# A minibinder for a Planctomycetota GGDEF domain-containing protein

Target, a GGDEF domain-containing protein from Planctomycetota: MEVRDRNLLEVLLKSEFDRARRHKLHLSCIMLKLCDLEDADSKQDVSSLDFIINESIKLLSETVRSSDIVASYNKEKFLIVLPMVNAHSTACVAQRVWRIFKDYFYSKGTTANIPPMCMGISSIFDQDINSPIDLIRCAETALNRALSKGENAICLWKDLA

Starting binder: QDDLSEDEEEDLEAIAFAFLRYLRVMRRRAAAGLSLSSSSSNFVDFSSSTMRRLARLTALFFERRARRQ

Folding the sequences together gives this model.
């Protein structure tokens, strides 16, 4: 069951990766994390966590194009896949995502209610990216680097040496 | 003709059947009362825009299949 639930994402990403590689097109990925969501889960406040996840998916969907892929990756991480977008342009998208989330949460509450957000970016032509799994893994590694830098950081895999 | 390469047609077919299976799993989870946050960390939710794209790709697959008969 669990493996089958992720199968659609895997099939879709493989399709996008293979097409991009075949035609030498750009393809980029953002892995983003809303910090502090696990505290709500550990306290068994499932309704609040579900609300935040659903609202985040809506906001991301409104931010991106219809050709882009937006998915919840796990409890507090979201995946955005951007066909035809290079690493530099993806960083611009990431900054726009952050601004939209910031503005949304301001409109719904006080400034103290904005969850911190970190993002990692990978792109198909970056080093060590030879498969669809690499695109995800490298974006997640860049995210972990952003988390170590602090709140609201954005890191690109291509810049890690 | 709107021909796809053999690889592209295989990808479209895989997407279509994976999407139909995903919808079945979603209905079963909803019927069982499973929440997004308390479920397996491996369950993936897609945005409405991504779901609409998947539906269009699925429809395209069956439309192309029907035209070839």
């Amino acid at each position: 069951m669990e493996v089958r639930d992720r199968n659609l994402l895997e099939v879709l990403l493989k399709s996008e990766f293979d097409r991009a590689r075949r035609h030498k097109l750009h393809l980029s990925c953002i892995m983003l994390k809303l910090c502090d969501l696990e505290d709500a889960d550990s306290k068994q406040d499932v309704s609040s966590l579900d609300f935040i996840i659903n609202e985040s998916i809506k906001l991301l969907s409104e931010t991106v194009r219809s050709s882009d892929i937006v998915a919840s990756y796990n409890k507090e991480k979201f995946l955005i896949v951007l066909p035809m977008v290079n690493a530099h342009s993806t960083a611009c998208v990431a900054q726009r995502v952050w601004r939209i989330f910031k503005d949304y949460f301001y409109s719904k509450g006080t400034t103290a209610n904005i969850p911190p957000m970190c993002m990692g970016i990978s792109s198909i032509f970056d080093q060590d990216i030879n498969s669809p799994i690499d695109l995800i893994r490298c974006a997640e590694t860049a995210l972990n680097r952003a988390l170590s830098k602090g709140e609201n950081a954005i890191c690109l895999w291509k810049d890690l040496a | 003709q709107d021909d796809l390469s053999e690889d592209e047609e295989e990808d479209l077919e895989a997407i279509a059947f994976a999407f139909l299976r995903y919808l079945r799993v979603m209905r079963r989870r909803a019927a069982a009362g499973l929440s997004l946050s308390s479920s397996s960390s491996n369950f993936v939710d897609f945005s409405s825009s991504t779901m609409r794209r998947l539906a269009r790709l699925t429809a395209l697959f069956f439309e192309r299949r029907a035209r070839r008969q």

All structures and binding outcomes here were computed, and none was measured experimentally.

## F19N, N42L, F46Y and R53E

Binder F19 and F46 touched target L8, N42 contacted target E2 and R6, and R53 paired with target E16. Predicted binding was essentially unchanged, and the starting design remained the running best. The mutant docked elsewhere, with L42 against target W98 and I154 and Y46 hydrogen-bonded to target Q95, so the tie did not show that the original site tolerated these mutations.

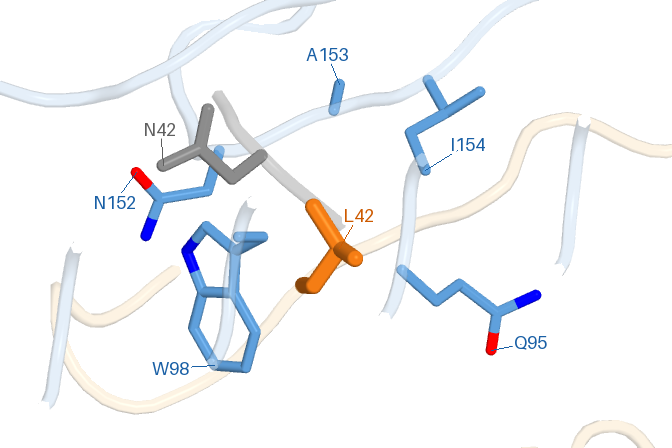
N42L (old side chain gray, new orange) is shown with target Q95, W98 and I154 (blue), the old binder overlaid on the new pose. In every panel, a dashed line is a polar contact in that particular model; a bond that most other predictions lack is treated as absent in the text.

## R21Y, Y22N, N42W and V44E

Binder Y22 touched target L8, N42 target E2 and R6, and V44 target R6 and L9; R21 lacked a steady partner. Predicted binding was far weaker. No reliable complex emerged, possibly because polar replacements at 22 and 44 suited the target's leucines poorly.

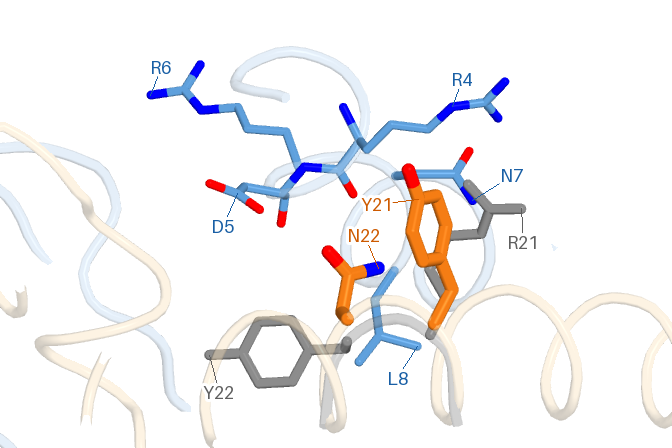
R21Y and Y22N are shown with target R4 through L8.

## S40T, F46I, S47L and T50V

Binder F46 lay against target L8, L9 and A71, S47 and T50 hydrogen-bonded to target V70, and S40 grazed target E2. The mutant came out far behind in the prediction. Its placement was uncertain, but losing the aromatic ring and the hydroxyl at 50 may have contributed.

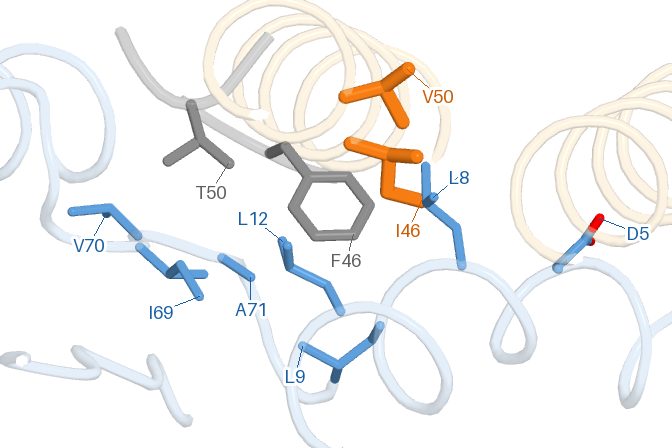
F46I and T50V appear with target L8, L9, V70 and A71.

## D11N and V25I

Binder D11 paired with target K14 but sat near the like-charged target D18, while V25 grazed target D5. Predicted binding improved, making this the running best. N11 hydrogen-bonded to both K14 and D18, whereas I25 had no steady contact. The neutral amide probably relieved repulsion, although neither mutation was tested alone.

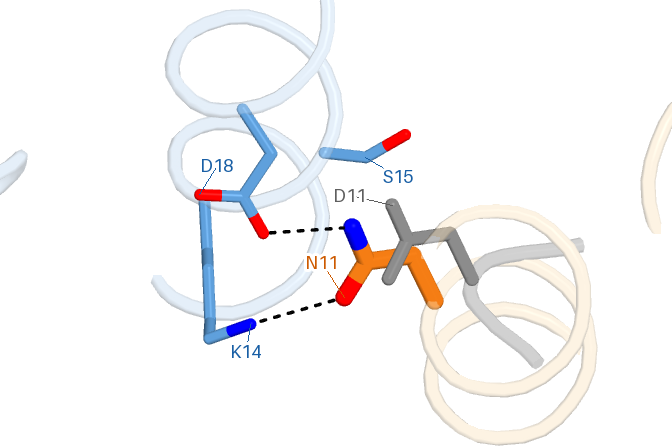
D11N is shown with target K14, S15 and D18.

## D7M, A18D, S41A and L57I

Binder D7 paired with target R22, A18 touched target L8, and L57 grazed target L12; S41 had no steady contact. The modelled interaction got much weaker. No dependable pose remained, perhaps because a salt bridge was removed and a charge placed against leucine.

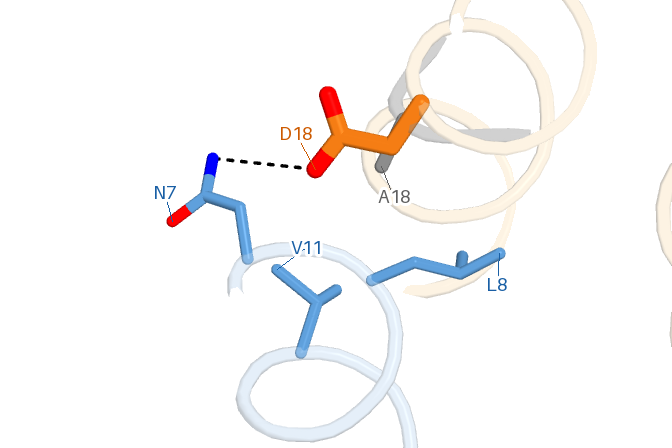
A18D appears with target N7, L8 and V11.

## D7E, L36P, N42D and D45Y

Binder D7 paired with target R22, N42 touched target E2, and D45 shared a backbone hydrogen bond with target S72; L36 lacked a steady partner. This mutant was expected to be a stronger binder and became the running best. E7 and Y45 kept those links, P36 met target I53, and D42 formed a salt bridge with target R6. Added packing and charge pairing plausibly secured the binder's loop.

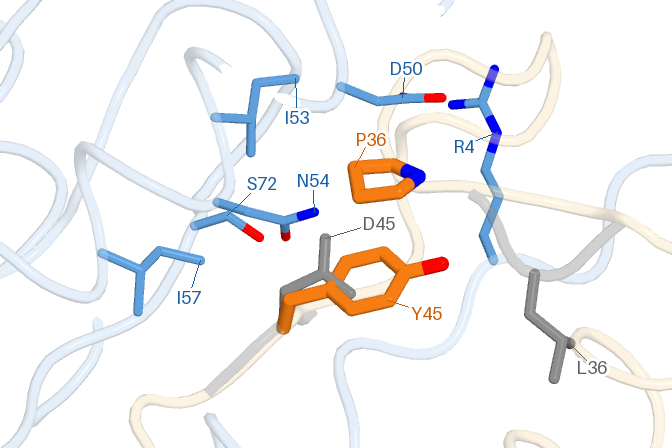
D45Y and L36P are shown with target I53, I57 and S72.

## S35G, S37G, S38D and S49R

Binder S35 and S37 hydrogen-bonded to target D50, and S49 to target S61; S38 had no steady contact. The mutant came out ahead in the prediction, and all four mutations were carried forward. G37 kept a backbone bond to D50, which G35 and D38 only brushed. R49 bonded to the backbone of target S61 and V64 and touched target S66, so arginine's reach may have outweighed the lost serine contacts.

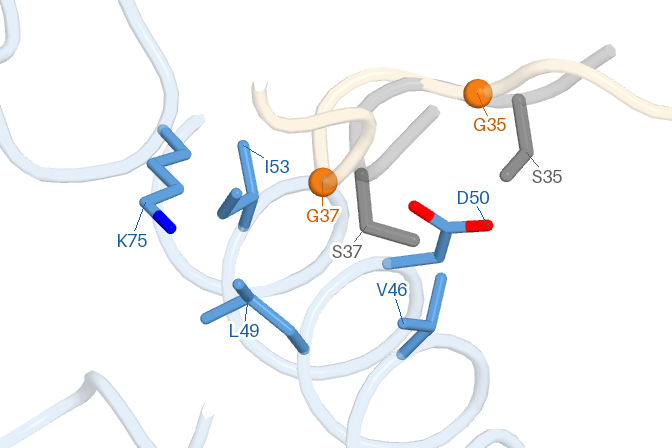
S37G and S35G appear with target L49, D50 and K75.

## E7Y, F19Q, R28Y and S47E

Binder E7 paired with target R22, F19 touched target L8, and S47 bonded to target V70; R28 lacked a steady partner. Predicted binding was greatly reduced. Without a trustworthy pose, lost charge pairing and hydrophobic cover were only possible explanations.

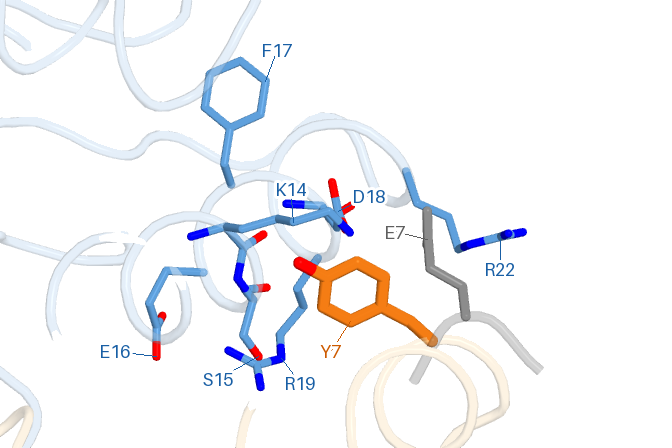
E7Y is shown with target D18, R19 and R22.

## A18I, I25V, S39E and F43D

Binder A18 rested on target L8 and F43 on target D5, while S39 grazed target K75 and I25 had no steady contact. The mutant was expected to be a much weaker binder. It could not be placed reliably; crowding at 18 or repulsion between binder D43 and target D5 may have contributed.

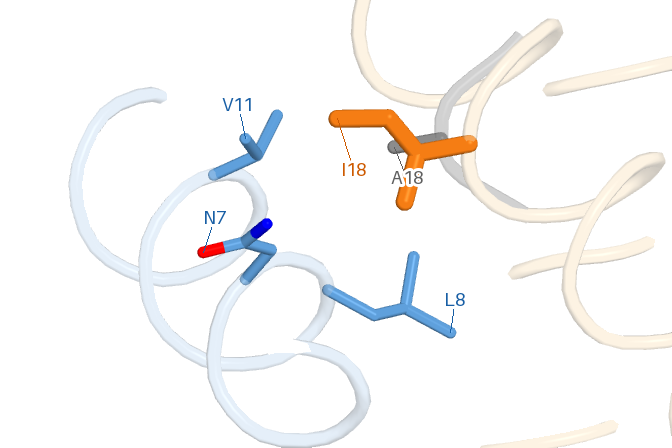
A18I appears with target N7, L8 and V11.

## V44R, Y45R, F46A and R53M

Binder V44 and F46 covered target L9, Y45 bonded to target S72, and R53 paired with target E16. Predicted binding was far weaker. No convincing complex formed, plausibly because hydrophobic packing and a salt bridge disappeared together.

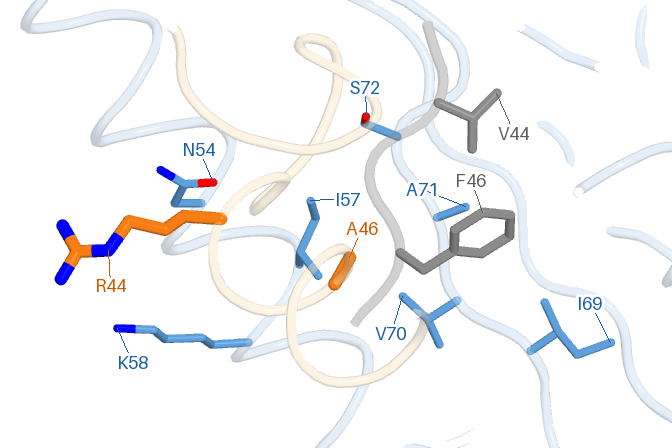
F46A and V44R are shown with target I69 through S72.

## A18L, F19S, F46N and L54V

All four original binder residues touched target L8. The modelled interaction got much weaker. The docking was unresolved, but exchanging two phenylalanines for small polar residues probably dismantled the hydrophobic cluster around that leucine.

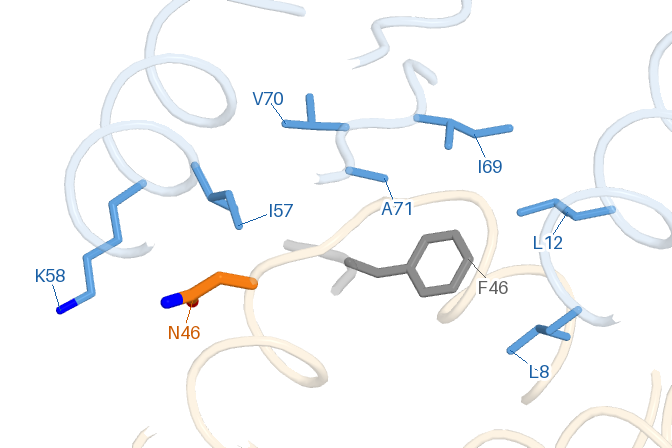
F46N appears with target L8, I69 and A71.

## A14G and S39L

Binder A14 touched target V11, and S39 grazed target K75. Predicted binding was about unchanged, and the running best stood. L39 settled against target L49 and K75 while G14 nearly lost V11, so gain and loss may have cancelled.

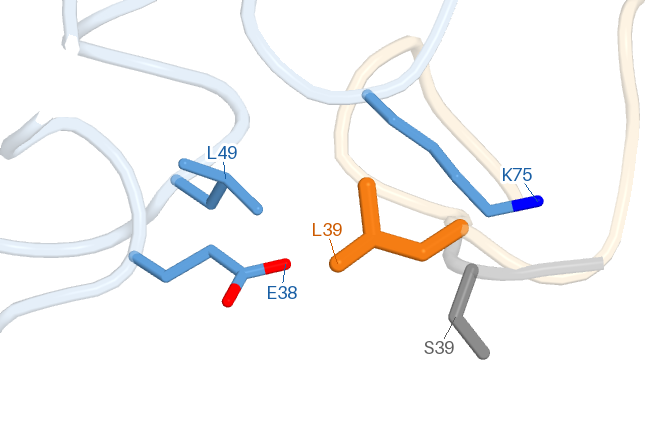
S39L is shown with target E38, L49 and K75.

## D42W and Y45L

Binder D42 held target R6 through a salt bridge and a backbone hydrogen bond, and Y45 bonded to target S72. Predicted binding was reduced. L45 kept the backbone bonds and reached target I57, but W42 merely leaned on R6, suggesting that packing could not replace the polar links.

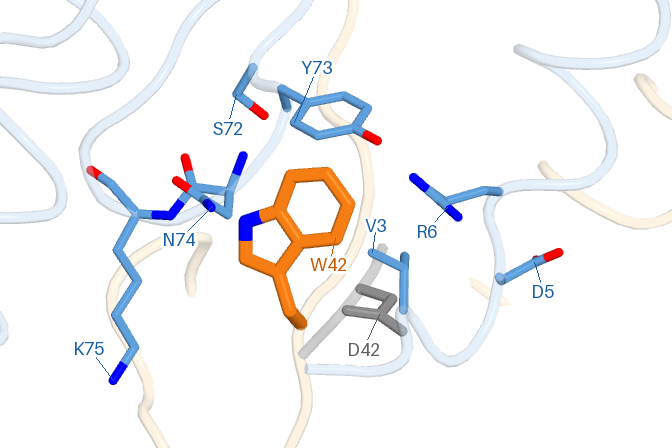
D42W appears with target D5, R6 and S72.

## F43N, Y45D, T50V and R53N

Binder F43 touched target D5, Y45 and T50 bonded to target S72 and V70 respectively, and R53 engaged target E16 and S67. The mutant came out far behind in the prediction. D45 retained its backbone bonds, but N43 made only glancing contacts, V50 traded its hydrogen bond for packing on target I69, and N53 lacked a steady partner. The second helix had probably lost important polar anchors.

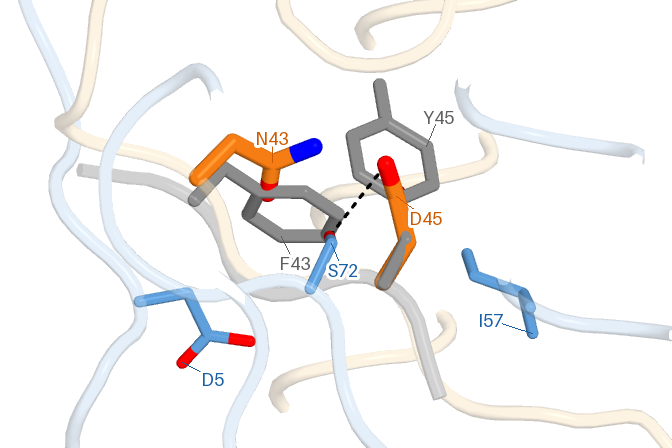
Y45D and F43N are shown with target D5, I57 and S72.

## F19H, I25V, F43Y and L54E

Binder F19 touched target L8, L54 target L8 and L12, and F43 target D5; I25 had no steady contact. Predicted binding was greatly reduced. Y43 still met D5, which V25 grazed, but H19 scarcely reached L8 and E54 retained only L12. Polarity and charge likely suited this leucine patch poorly.

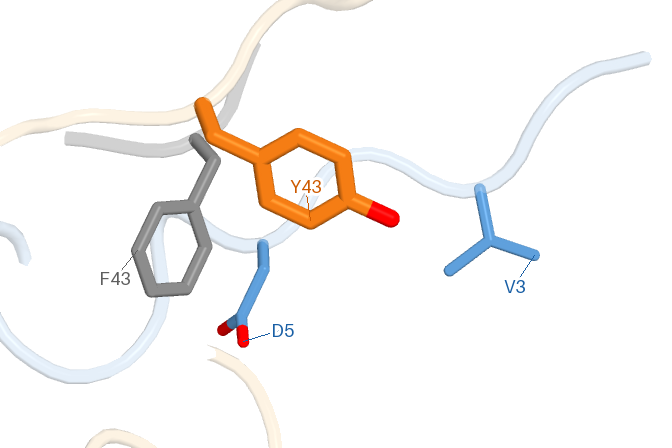
F43Y appears with target V3 and D5.

## A14I and D42W

Binder A14 touched target V11, and D42 paired with target R6. The modelled interaction got weaker. I14 still met V11, but W42 had no steady contact, and binder N11 lost its hydrogen bonds to target K14 and D18. Either loss could have mattered.

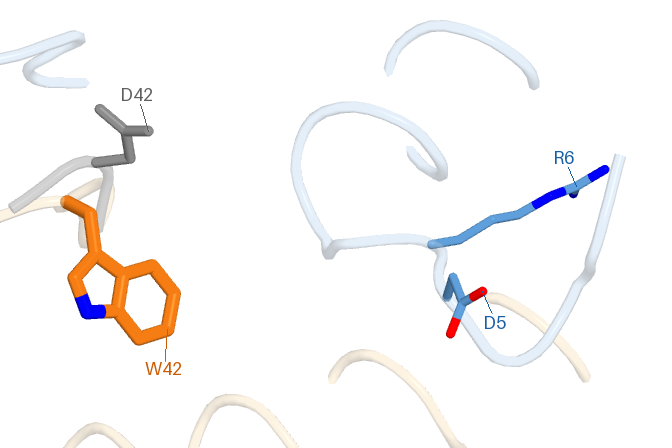
D42W is shown with target D5 and R6.

## Y22F, P36R, S40H and V44Y

Binder Y22 touched target L8, P36 target D50 and I53, and V44 target R6 and L9; S40 lacked a steady partner. Predicted binding was far weaker. F22 kept its contact and H40 gained none, while R36 only skimmed the target and Y44 shifted to target N7 and Y73. The larger side chains may have unseated the loop.

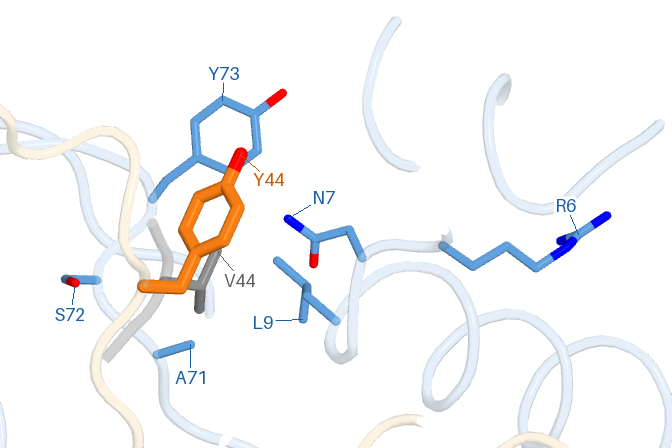
V44Y appears with target R6, N7, L9 and Y73.

## S41P and D42L

Binder S41 grazed target D5 and N74, and D42 paired with target R6. The mutant was expected to be a weaker binder. P41 had no steady contact, L42 hardly reached R6, and binder E7 lost its salt bridge to target R22. Lost charge pairing again seemed likely, although proline may also have distorted the loop.

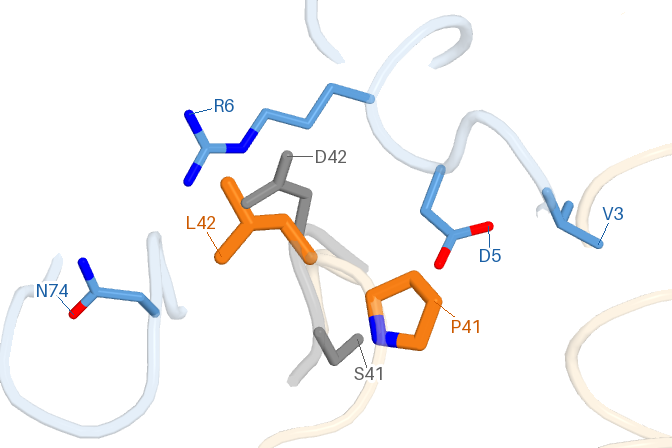
D42L and S41P are shown with target D5, R6 and N74.

## The final design and the target's preferences

The overall best combined D7E, D11N, V25I, S35G, L36P, S37G, S38D, N42D, D45Y and S49R. Its interface was confidently modelled, and predicted binding was far stronger than at the start.

Final binder: QDDLSEEEEENLEAIAFAFLRYLRIMRRRAAAGLGPGDSSSDFVYFSSRTMRRLARLTALFFERRARRQ

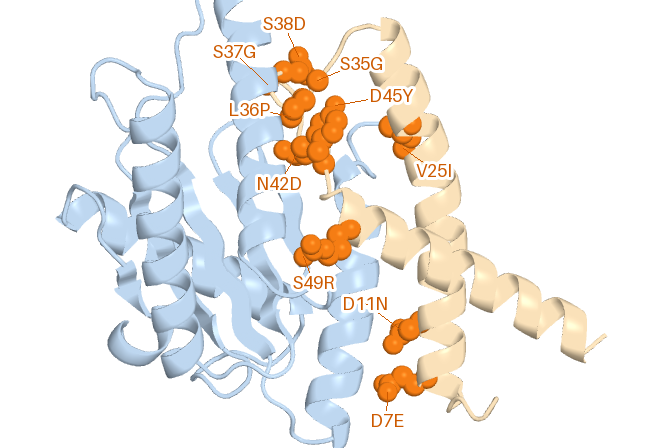
The final complex shows the target in pale blue and the binder in pale orange, with side chains changed from the start as orange spheres.

Because mutations came in groups, preferences at single positions remained inferences. At this site, the predictions favored hydrophobic cover for target L8, L9, V11 and L12, supplied by binder I15, V44 and L54, a small A18, and aromatic F19, Y22 and F46. Alongside, binder positions 45 and 47 paired through their backbones with target S72 and V70, and the bond at 45 survived varied side chains.

Around this core, the predictions favored acidic binder residues at 7 and 42 facing target R22 and R6, a neutral amide at 11 between target K14 and D18, and proline at 36 against target I53. Binder R49 and T50 supplied hydrogen bonds to the target backbone, and R53 complemented target E16. The predictions disfavored designs that put polar or charged groups on the leucine patch, added bulk at binder 18 or 44, or gave up the salt bridges at binder 42 and 53.